# Designing a minibinder against a mushroom glycopeptide

The target is a glycopeptide from the mushroom Cyclocybe aegerita. The site combines strands and loops around its Trp59, Glu81 and Gln145 with a partly helical stretch near its C-terminus. Every structure and outcome here is computed, and none has been tested experimentally.

Target sequence: MPSSTAALYFSLVLSAVSVFAEKHTIRFDNRCGYGTPQLIQKGIILSRGEPFTSSGPFWAGVAYLQTGNCLLNGEGCTLVEMSLANPACPGCGSSADISLIPPLGFSVPTTFSYYGGCDGQGATCSSAKCRTAFFVPDDNHVQVQCQENDANLLITFCDGASGAASTSKVIAPVPTQPTPQPTANQIAATKTMSSAMPATATALGTNVPQCAQHGDRTQRRRSLSSLAHEHKRSRGRRAH

Starting binder, 65 residues: MDRYDKIKEALEEAIDEFGIDVDISDMTMEELIDLADDDELIGKFYKNGPLGKQLYFKYRRYFRR

Backbone model:
Amino acid sequence: MPSSTAALYFSLVLSAVSVFAEKHTIRFDNRCGYGTPQLIQKGIILSRGEPFTSSGPFWAGVAYLQTGNCLLNGEGCTLVEMSLANPACPGCGSSADISLIPPLGFSVPTTFSYYGGCDGQGATCSSAKCRTAFFVPDDNHVQVQCQENDANLLITFCDGASGAASTSKVIAPVPTQPTPQPTANQIAATKTMSSAMPATATALGTNVPQCAQHGDRTQRRRSLSSLAHEHKRSRGRRAH
Amino acid sequence: MDRYDKIKEALEEAIDEFGIDVDISDMTMEELIDLADDDELIGKFYKNGPLGKQLYFKYRRYFRR
């Protein structure tokens, strides 16, 4: 029951019931004793350590521990990349990974793990030579996918490595579900995200999947329609 | 290696691979980045299963602001 209920209701009406219920929470557990977690999406800081809960799918987020040497998208630091989404087809669900592809670089031991779905699946990178991170773009085997609805992500820094951090295992955030999130409390970060989603082309969104895209929303931020308004392909079925 | 060229190549590959009906030939850098950040476009990568996800991850670094 976020304050922006009107906007959320509008979105839910267009997306059918199942999309209306979709949520994904990202939480942080910083055990380093220093640094500030950062959750970034599309250039906007959505969290500095507070839990963040999406309304609907959460695309293309990144997270890292800001230690003073990271740029906005985590450059210089260990990066967790995620897209959390309910699977619309086999294999279409959430995916997360750790990346060290330059200009990223190892900064602190970093773990992610799913909960509320695929509980305990995840990965840990504890050194600049870990085997669980991308070092080149096609290290796809390091991705950890989740095909369960409403999967959440716990990101732990210094899990069992740094002095000030408590130790811990990694994998299972275990049994206890995190608190039931008052999603609305993260709205401040979401509002920032709103300005980062200027109008975009919705017409683009209608062309690929003639299939069941959940309703074309006229009011998604940065809607595809305004971008495609000027850049539609006139015939569409060109290359094949 | 110009970032503009990289983003444009990545989007053209996705457009061709997934049959997206959009012409990006005259888009500015800002328009390309806005398109690449579009939730519906990213969702289309994911709706194409593992291959779509692999393609998205291959180019994701060029889509960040």
């Amino acid at each position: 029951m976020p304050s922006s209920t009107a906007a959320l209701y509008f979105s839910l009406v267009l997306s059918a019931v199942s999309v209306f219920a979709e949520k994904h929470t990202i939480r942080f557990d910083n055990r380093c004793g220093y640094g500030t977690p950062q959750l970034i999406q599309k250039g906007i800081i959505l969290s500095r350590g507070e839990p963040f809960t999406s309304s609907g799918p959460f695309w293309a987020g990144v997270a890292y521990l800001q230690t003073g040497n990271c740029l906005l998208n985590g450059e210089g630091c260990t990066l967790v990349e995620m897209s959390l989404a309910n699977p619309a087809c086999p294999g279409c669900g959430s995916s997360a990974d750790i990346s060290l592809i330059p200009p990223l670089g190892f900064s602190v031991p970093t773990t992610f793990s799913y909960y509320g779905g695929c509980d305990g699946q995840g990965a840990t990178c504890s050194s600049a030579k870990c085997r669980t991170a991308f070092f080149v773009p096609d290290d796809n085997h390091v991705q950890v996918q989740c095909q369960e609805n409403d999967a959440n992500l716990l990101i732990t820094f210094c899990d069992g490595a740094s002095g000030a951090a408590s130790t811990s295992k990694v994998i299972a955030p275990v049994p206890t579900q995190p608190t039931p999130q008052p999603t609305a409390n993260q709205i401040a970060a979401t509002k920032t995200m709103s300005s980062a989603m200027p109008a975009t082309a919705t017409a683009l969104g209608t062309n690929v999947p003639q299939c069941a895209q959940h309703g074309d929303r006229t009011q998604r931020r940065r809607s595809l329609s305004s971008l495609a308004h000027e850049h539609k392909r006139s015939r569409g079925r060109r290359a094949h | 290696m110009d970032r503009y060229d990289k983003i444009k190549e990545a989007l053209e590959e996705a457009i061709d691979e997934f049959g997206i009906d959009v012409d990006i030939s005259d888009m500015t850098m800002e328009e390309l980045i806005d398109l690449a950040d579009d939730d519906e476009l990213i969702g289309k990568f994911y709706k194409n299963g593992p291959l779509g996800k692999q393609l998205y991850f291959k180019y994701r670094r060029y889509f960040r602001r």

Each step makes one substitution in the best binder so far, the incumbent.

## Asparagine in place of Gln54

Q: Does asparagine in place of the binder's Gln54 improve or worsen predicted binding?

A: It improves it, and Asn54 is carried forward. In helix 4, glutamine rests against the target's Asn140, while the shorter amide only grazes target Asn140 and Gln143. These lighter contacts don't explain the gain.

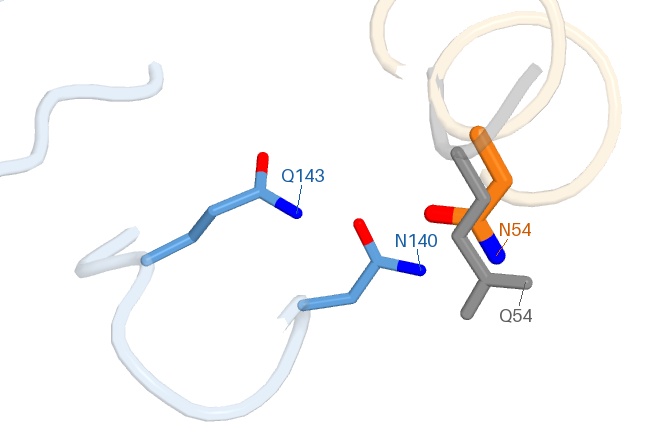
Asparagine in place of Gln54 near target Asn140 and Gln143, with the old side chain gray, the new one orange and target residues blue. Dashes in these pictures mark polar contacts in a single prediction; some don't hold up in repeat predictions, and the text doesn't count them.

## Lysine in place of Arg61

Q: Is lysine in place of the binder's Arg61 likely to strengthen binding?

A: No, it is predicted to be neutral, so arginine stays. This helix 4 position loses its packing against the target's Ile101 and Pro137. The binder shifts and its Arg60 meets target Phe134, perhaps compensating.

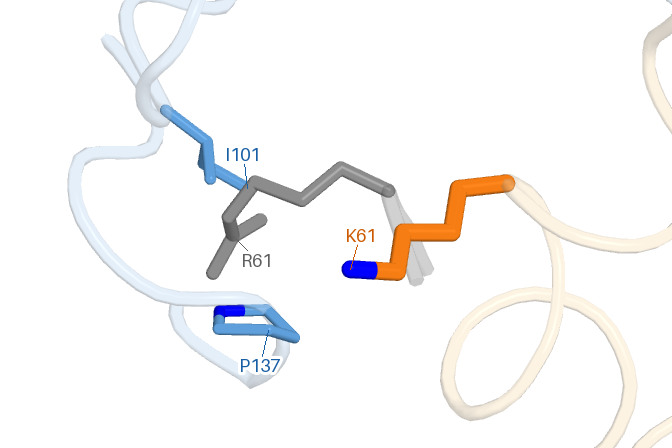
Lysine in place of Arg61, with target Ile101 and Pro137.

## Asparagine in place of Pro50

Q: With asparagine in place of Pro50, would the binder lose grip?

A: Yes, its predicted grip loosens, so proline stays. This helix 4 residue trades packing against the target's Gly91 for a hydrogen bond to target Gln145, and the binder moves. Here the exchange apparently doesn't pay.

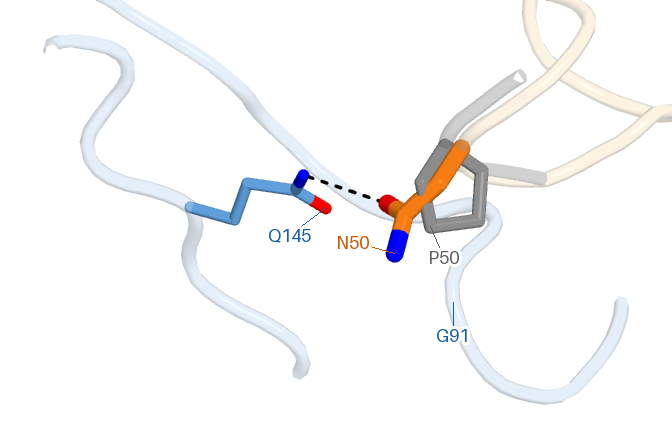
Asparagine in place of Pro50, with target Gly91 and Gln145.

## Glutamate in place of Arg3

Q: Does glutamate in place of the binder's Arg3 weaken binding?

A: Yes, severely in the prediction, and it is dropped. Arg3, in helix 1, has no lasting target contact, yet the variant cannot be placed with confidence. Reversing the charge may disturb the binder itself.

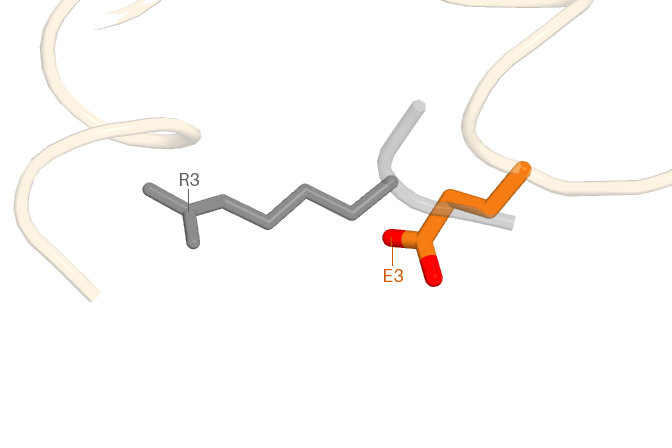
Glutamate in place of Arg3, with no target residue nearby.

## Lysine in place of Glu31

Q: Is lysine in place of the binder's Glu31 better or worse for binding?

A: Worse, by prediction, so glutamate remains. Neither side chain holds a steady target contact from helix 2 at this stage. The cost may be indirect, since the binder shifts and its Met27 leaves the target's His231.

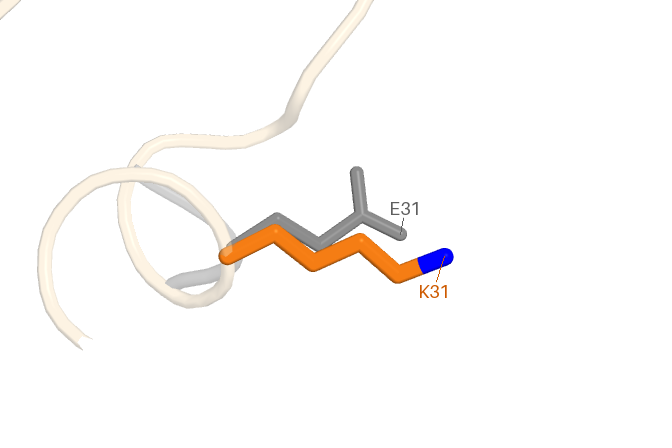
Lysine in place of Glu31, with no target residue in range.

## Asparagine in place of Phe57

Q: Is asparagine in place of the binder's Phe57 likely to strengthen binding?

A: Yes, likely, and this becomes the incumbent. In helix 4, a ring lying against the target's Phe134 and Gln143 gives way to an amide that hydrogen-bonds to Gln143. As the binder resettles, its Asn54 also bonds to Gln143 and packs against target Asn140, while its Tyr56 meets target Ala60. A small polar group seems to suit this amide-rich patch.

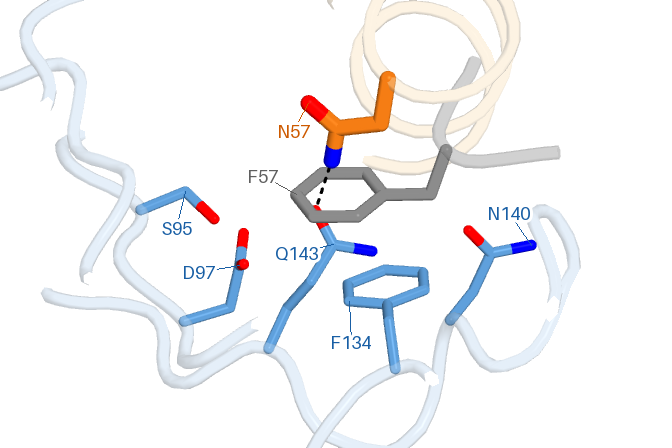
Asparagine in place of Phe57, with target Phe134, Asn140 and Gln143.

## Histidine in place of Asp23

Q: Would histidine in place of Asp23 cost the binder its grip?

A: No, the modelled grip stays about the same, and aspartate is retained. This loop residue only brushes the target's Arg222 and Ser223, so there is probably little to lose. Histidine finds no steady partner, and the binder's shift takes its Asn54 off target Asn140.

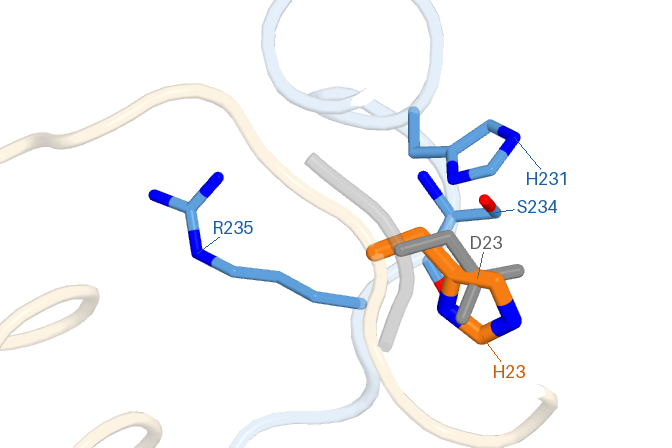
Histidine in place of Asp23, with target His231, Ser234 and Arg235.

## Valine in place of Asp38

Q: Does valine in place of the binder's Asp38 weaken binding?

A: Yes, the predicted loss is large, and the incumbent stands. Asp38 has no stable target contact in the incumbent, and the variant has no reliable placement. Aspartate often caps helices, so valine may unsettle this link between helices 2 and 3.

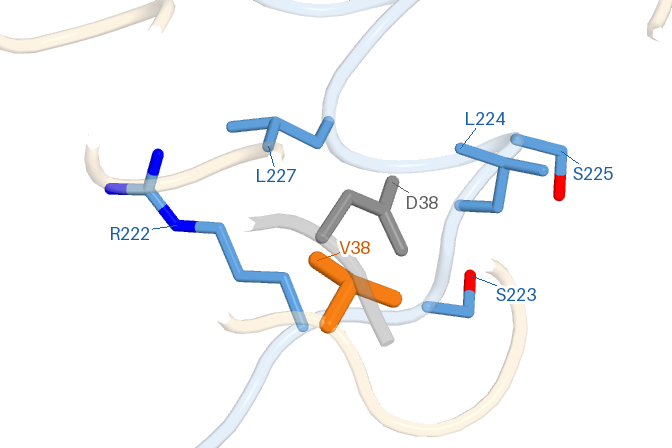
Valine in place of Asp38, with target Arg222, Ser223 and Leu224.

## Phenylalanine in place of Ile42

Q: Does phenylalanine in place of the binder's Ile42 help or hurt?

A: It hurts predicted binding badly and is discarded. Isoleucine in helix 3 sits against the target's Trp59, a contact phenylalanine fails to keep. The binder moves, its Asp39 leaves Trp59, and its Lys53 loses hydrogen bonds to target Gln145 and the Gly91 backbone. The ring may be too bulky.

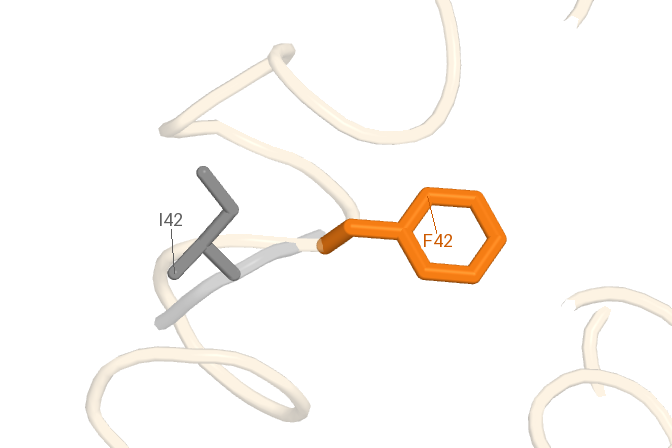
Phenylalanine in place of Ile42, with no target residue close by.

## Glutamine in place of Arg65

Q: Is glutamine in place of the binder's Arg65 likely to strengthen binding?

A: No, it probably weakens it greatly, so arginine stays. The terminal arginine lies against the target's Lys42 and Gly43, whereas glutamine just skims target Pro102, Pro103 and Pro137. The repositioned binder gains salt bridges through Lys58 and Arg61, but its Arg60 loses one to target Glu81 and its Tyr56 leaves target Ala60. The long side chain may help seat this end.

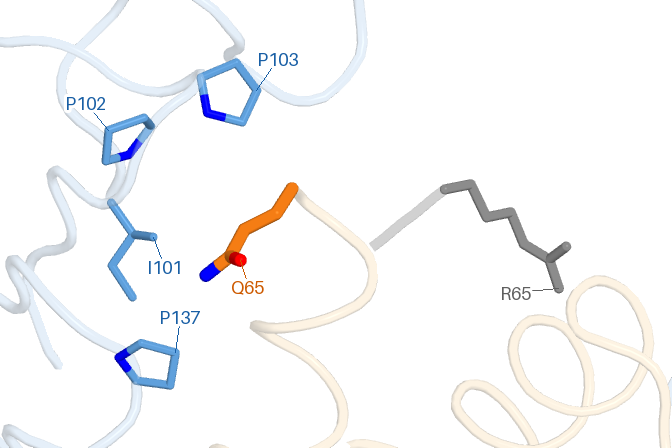
Glutamine in place of Arg65, with target Pro102, Pro103 and Pro137.

## Tryptophan in place of Gly19

Q: With tryptophan in place of Gly19, would the binder's grip slip?

A: Yes, sharply in the prediction, so glycine is kept. Gly19 has no regular target partner, and the variant finds no convincing position. This loop may need backbone angles that glycine adopts most easily.

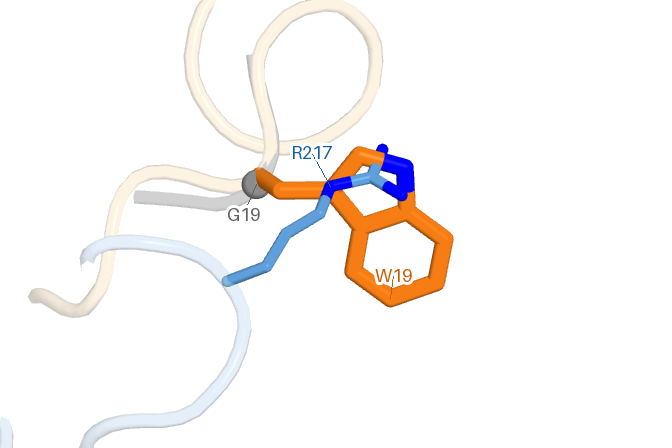
Tryptophan in place of Gly19, with target Arg217.

## Proline in place of Lys44

Q: Does proline in place of the binder's Lys44 weaken binding?

A: Yes, computed binding falls steeply, and lysine remains. Neither residue steadily touches the target, but proline probably distorts helix 3. The binder shifts, its Asp39 and Ile42 leave target Trp59, and its Tyr46 loses a hydrogen bond to target Ser83.

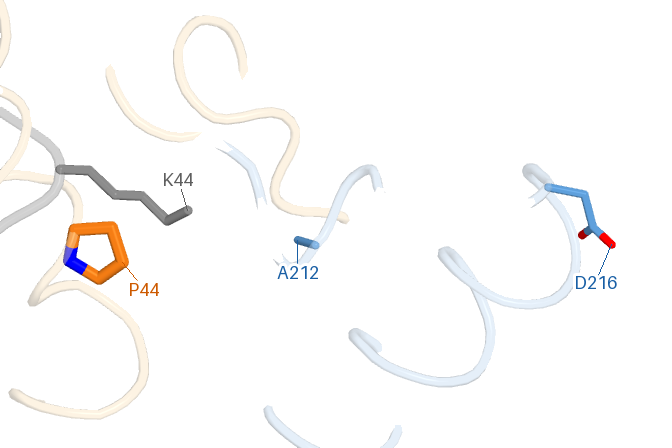
Proline in place of Lys44, with target Ala212 and Asp216.

## Tyrosine in place of Asp39

Q: Does tyrosine in place of the binder's Asp39 improve or worsen binding?

A: It greatly worsens predicted binding and is set aside. From helix 3, aspartate forms a salt bridge with the target's Lys42 and packs against target Trp59. The variant cannot be docked confidently, plausibly because tyrosine removes the charge and adds bulk.

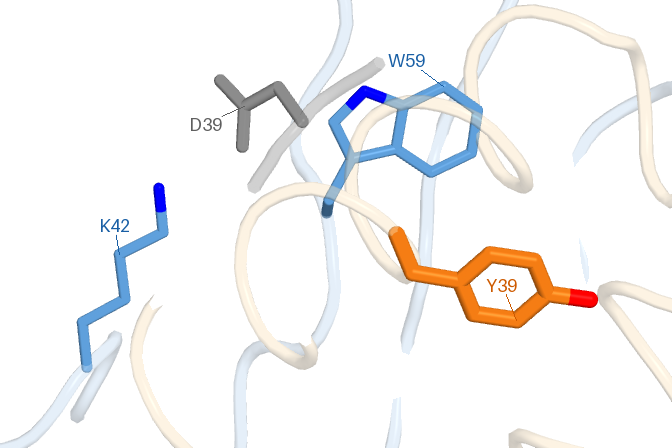
Tyrosine in place of Asp39, with target Lys42 and Trp59.

## Asparagine in place of Pro50, alongside Asn57

Q: Is asparagine in place of the binder's Pro50 likely to strengthen binding now?

A: Yes, it is predicted to, and it joins the incumbent. It again swaps packing on target Gly91 for a hydrogen bond to target Gln145. This time the shift brings binder Glu31 into a salt bridge with target Arg222 and against Leu227, and binder Asp34 against target Arg221, though binder Arg60 loses its bridge to target Asp97. Only Asn57 differs from the earlier attempt, so the benefit appears to depend on it.

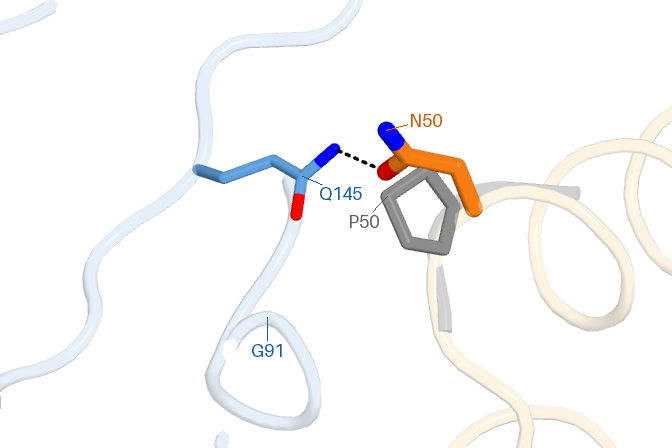
Asparagine in place of Pro50, with target Gly91 and Gln145.

## Lysine in place of Arg61, alongside Asn50 and Asn57

Q: Would lysine in place of Arg61 now loosen the binder's grip?

A: Yes, the predicted grip is far looser, so arginine stays. Arginine packs against the target's Pro137, while lysine meets target Ile101. The binder shifts, and its Val22, Asp26 and Glu31 lose contacts with target Ala228, His231 and Arg222, respectively. A previously neutral substitution may now cost more because this arrangement depends on those distant contacts.

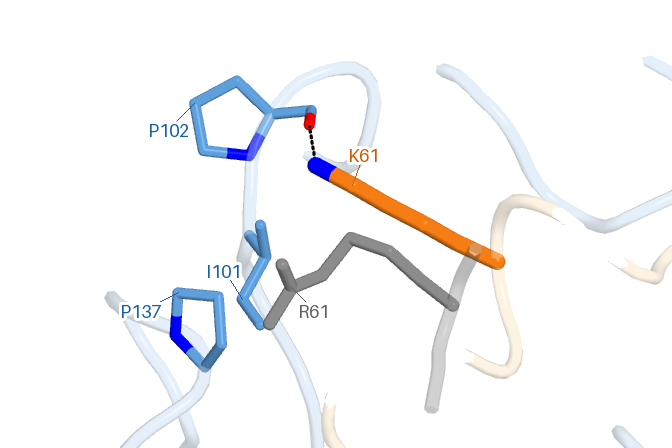
Lysine in place of Arg61, with target Ile101, Pro102 and Pro137.

## The resulting design

The best design carries Asn50, Asn54 and Asn57. Its interface is confidently modelled, and it is predicted to bind far better than the starting binder.

Final sequence: MDRYDKIKEALEEAIDEFGIDVDISDMTMEELIDLADDDELIGKFYKNGNLGKNLYNKYRRYFRR

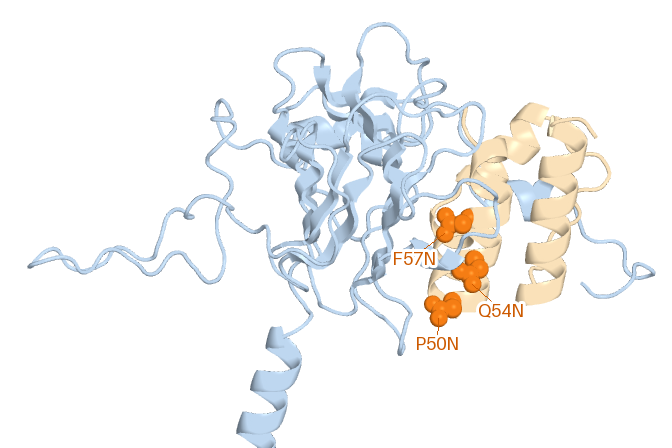
The final complex, with the target pale blue, the binder pale orange and substituted side chains as orange spheres.

## What this target wants

The predictions favor small amides on binder helix 4: Asn54 and Asn57 facing target Gln143 and, with those present, Asn50 facing target Gln145. Around the target's Trp59, they favor a compact hydrophobic residue at binder position 42 and an acid at 39 to pair with target Lys42. They also favor keeping binder Glu31 opposite target Arg222, and arginine at binder positions 61 and 65.

Other modelled anchors go untested. Binder Tyr46 bonds to target Ser83, binder Lys53 to the target's Gly91 and Gly93 backbone, and binder Arg60 and Arg64 pair with target Glu81. Binder Met27 and Leu35 supply nonpolar packing against target Leu227.

The predictions disfavor aromatic rings at binder positions 39 and 42, proline at 44, tryptophan at 19, valine at 38 and charge reversals at 3 and 31. Even a residue with no steady target contact can matter, and a substitution's effect can change with the rest of the binder.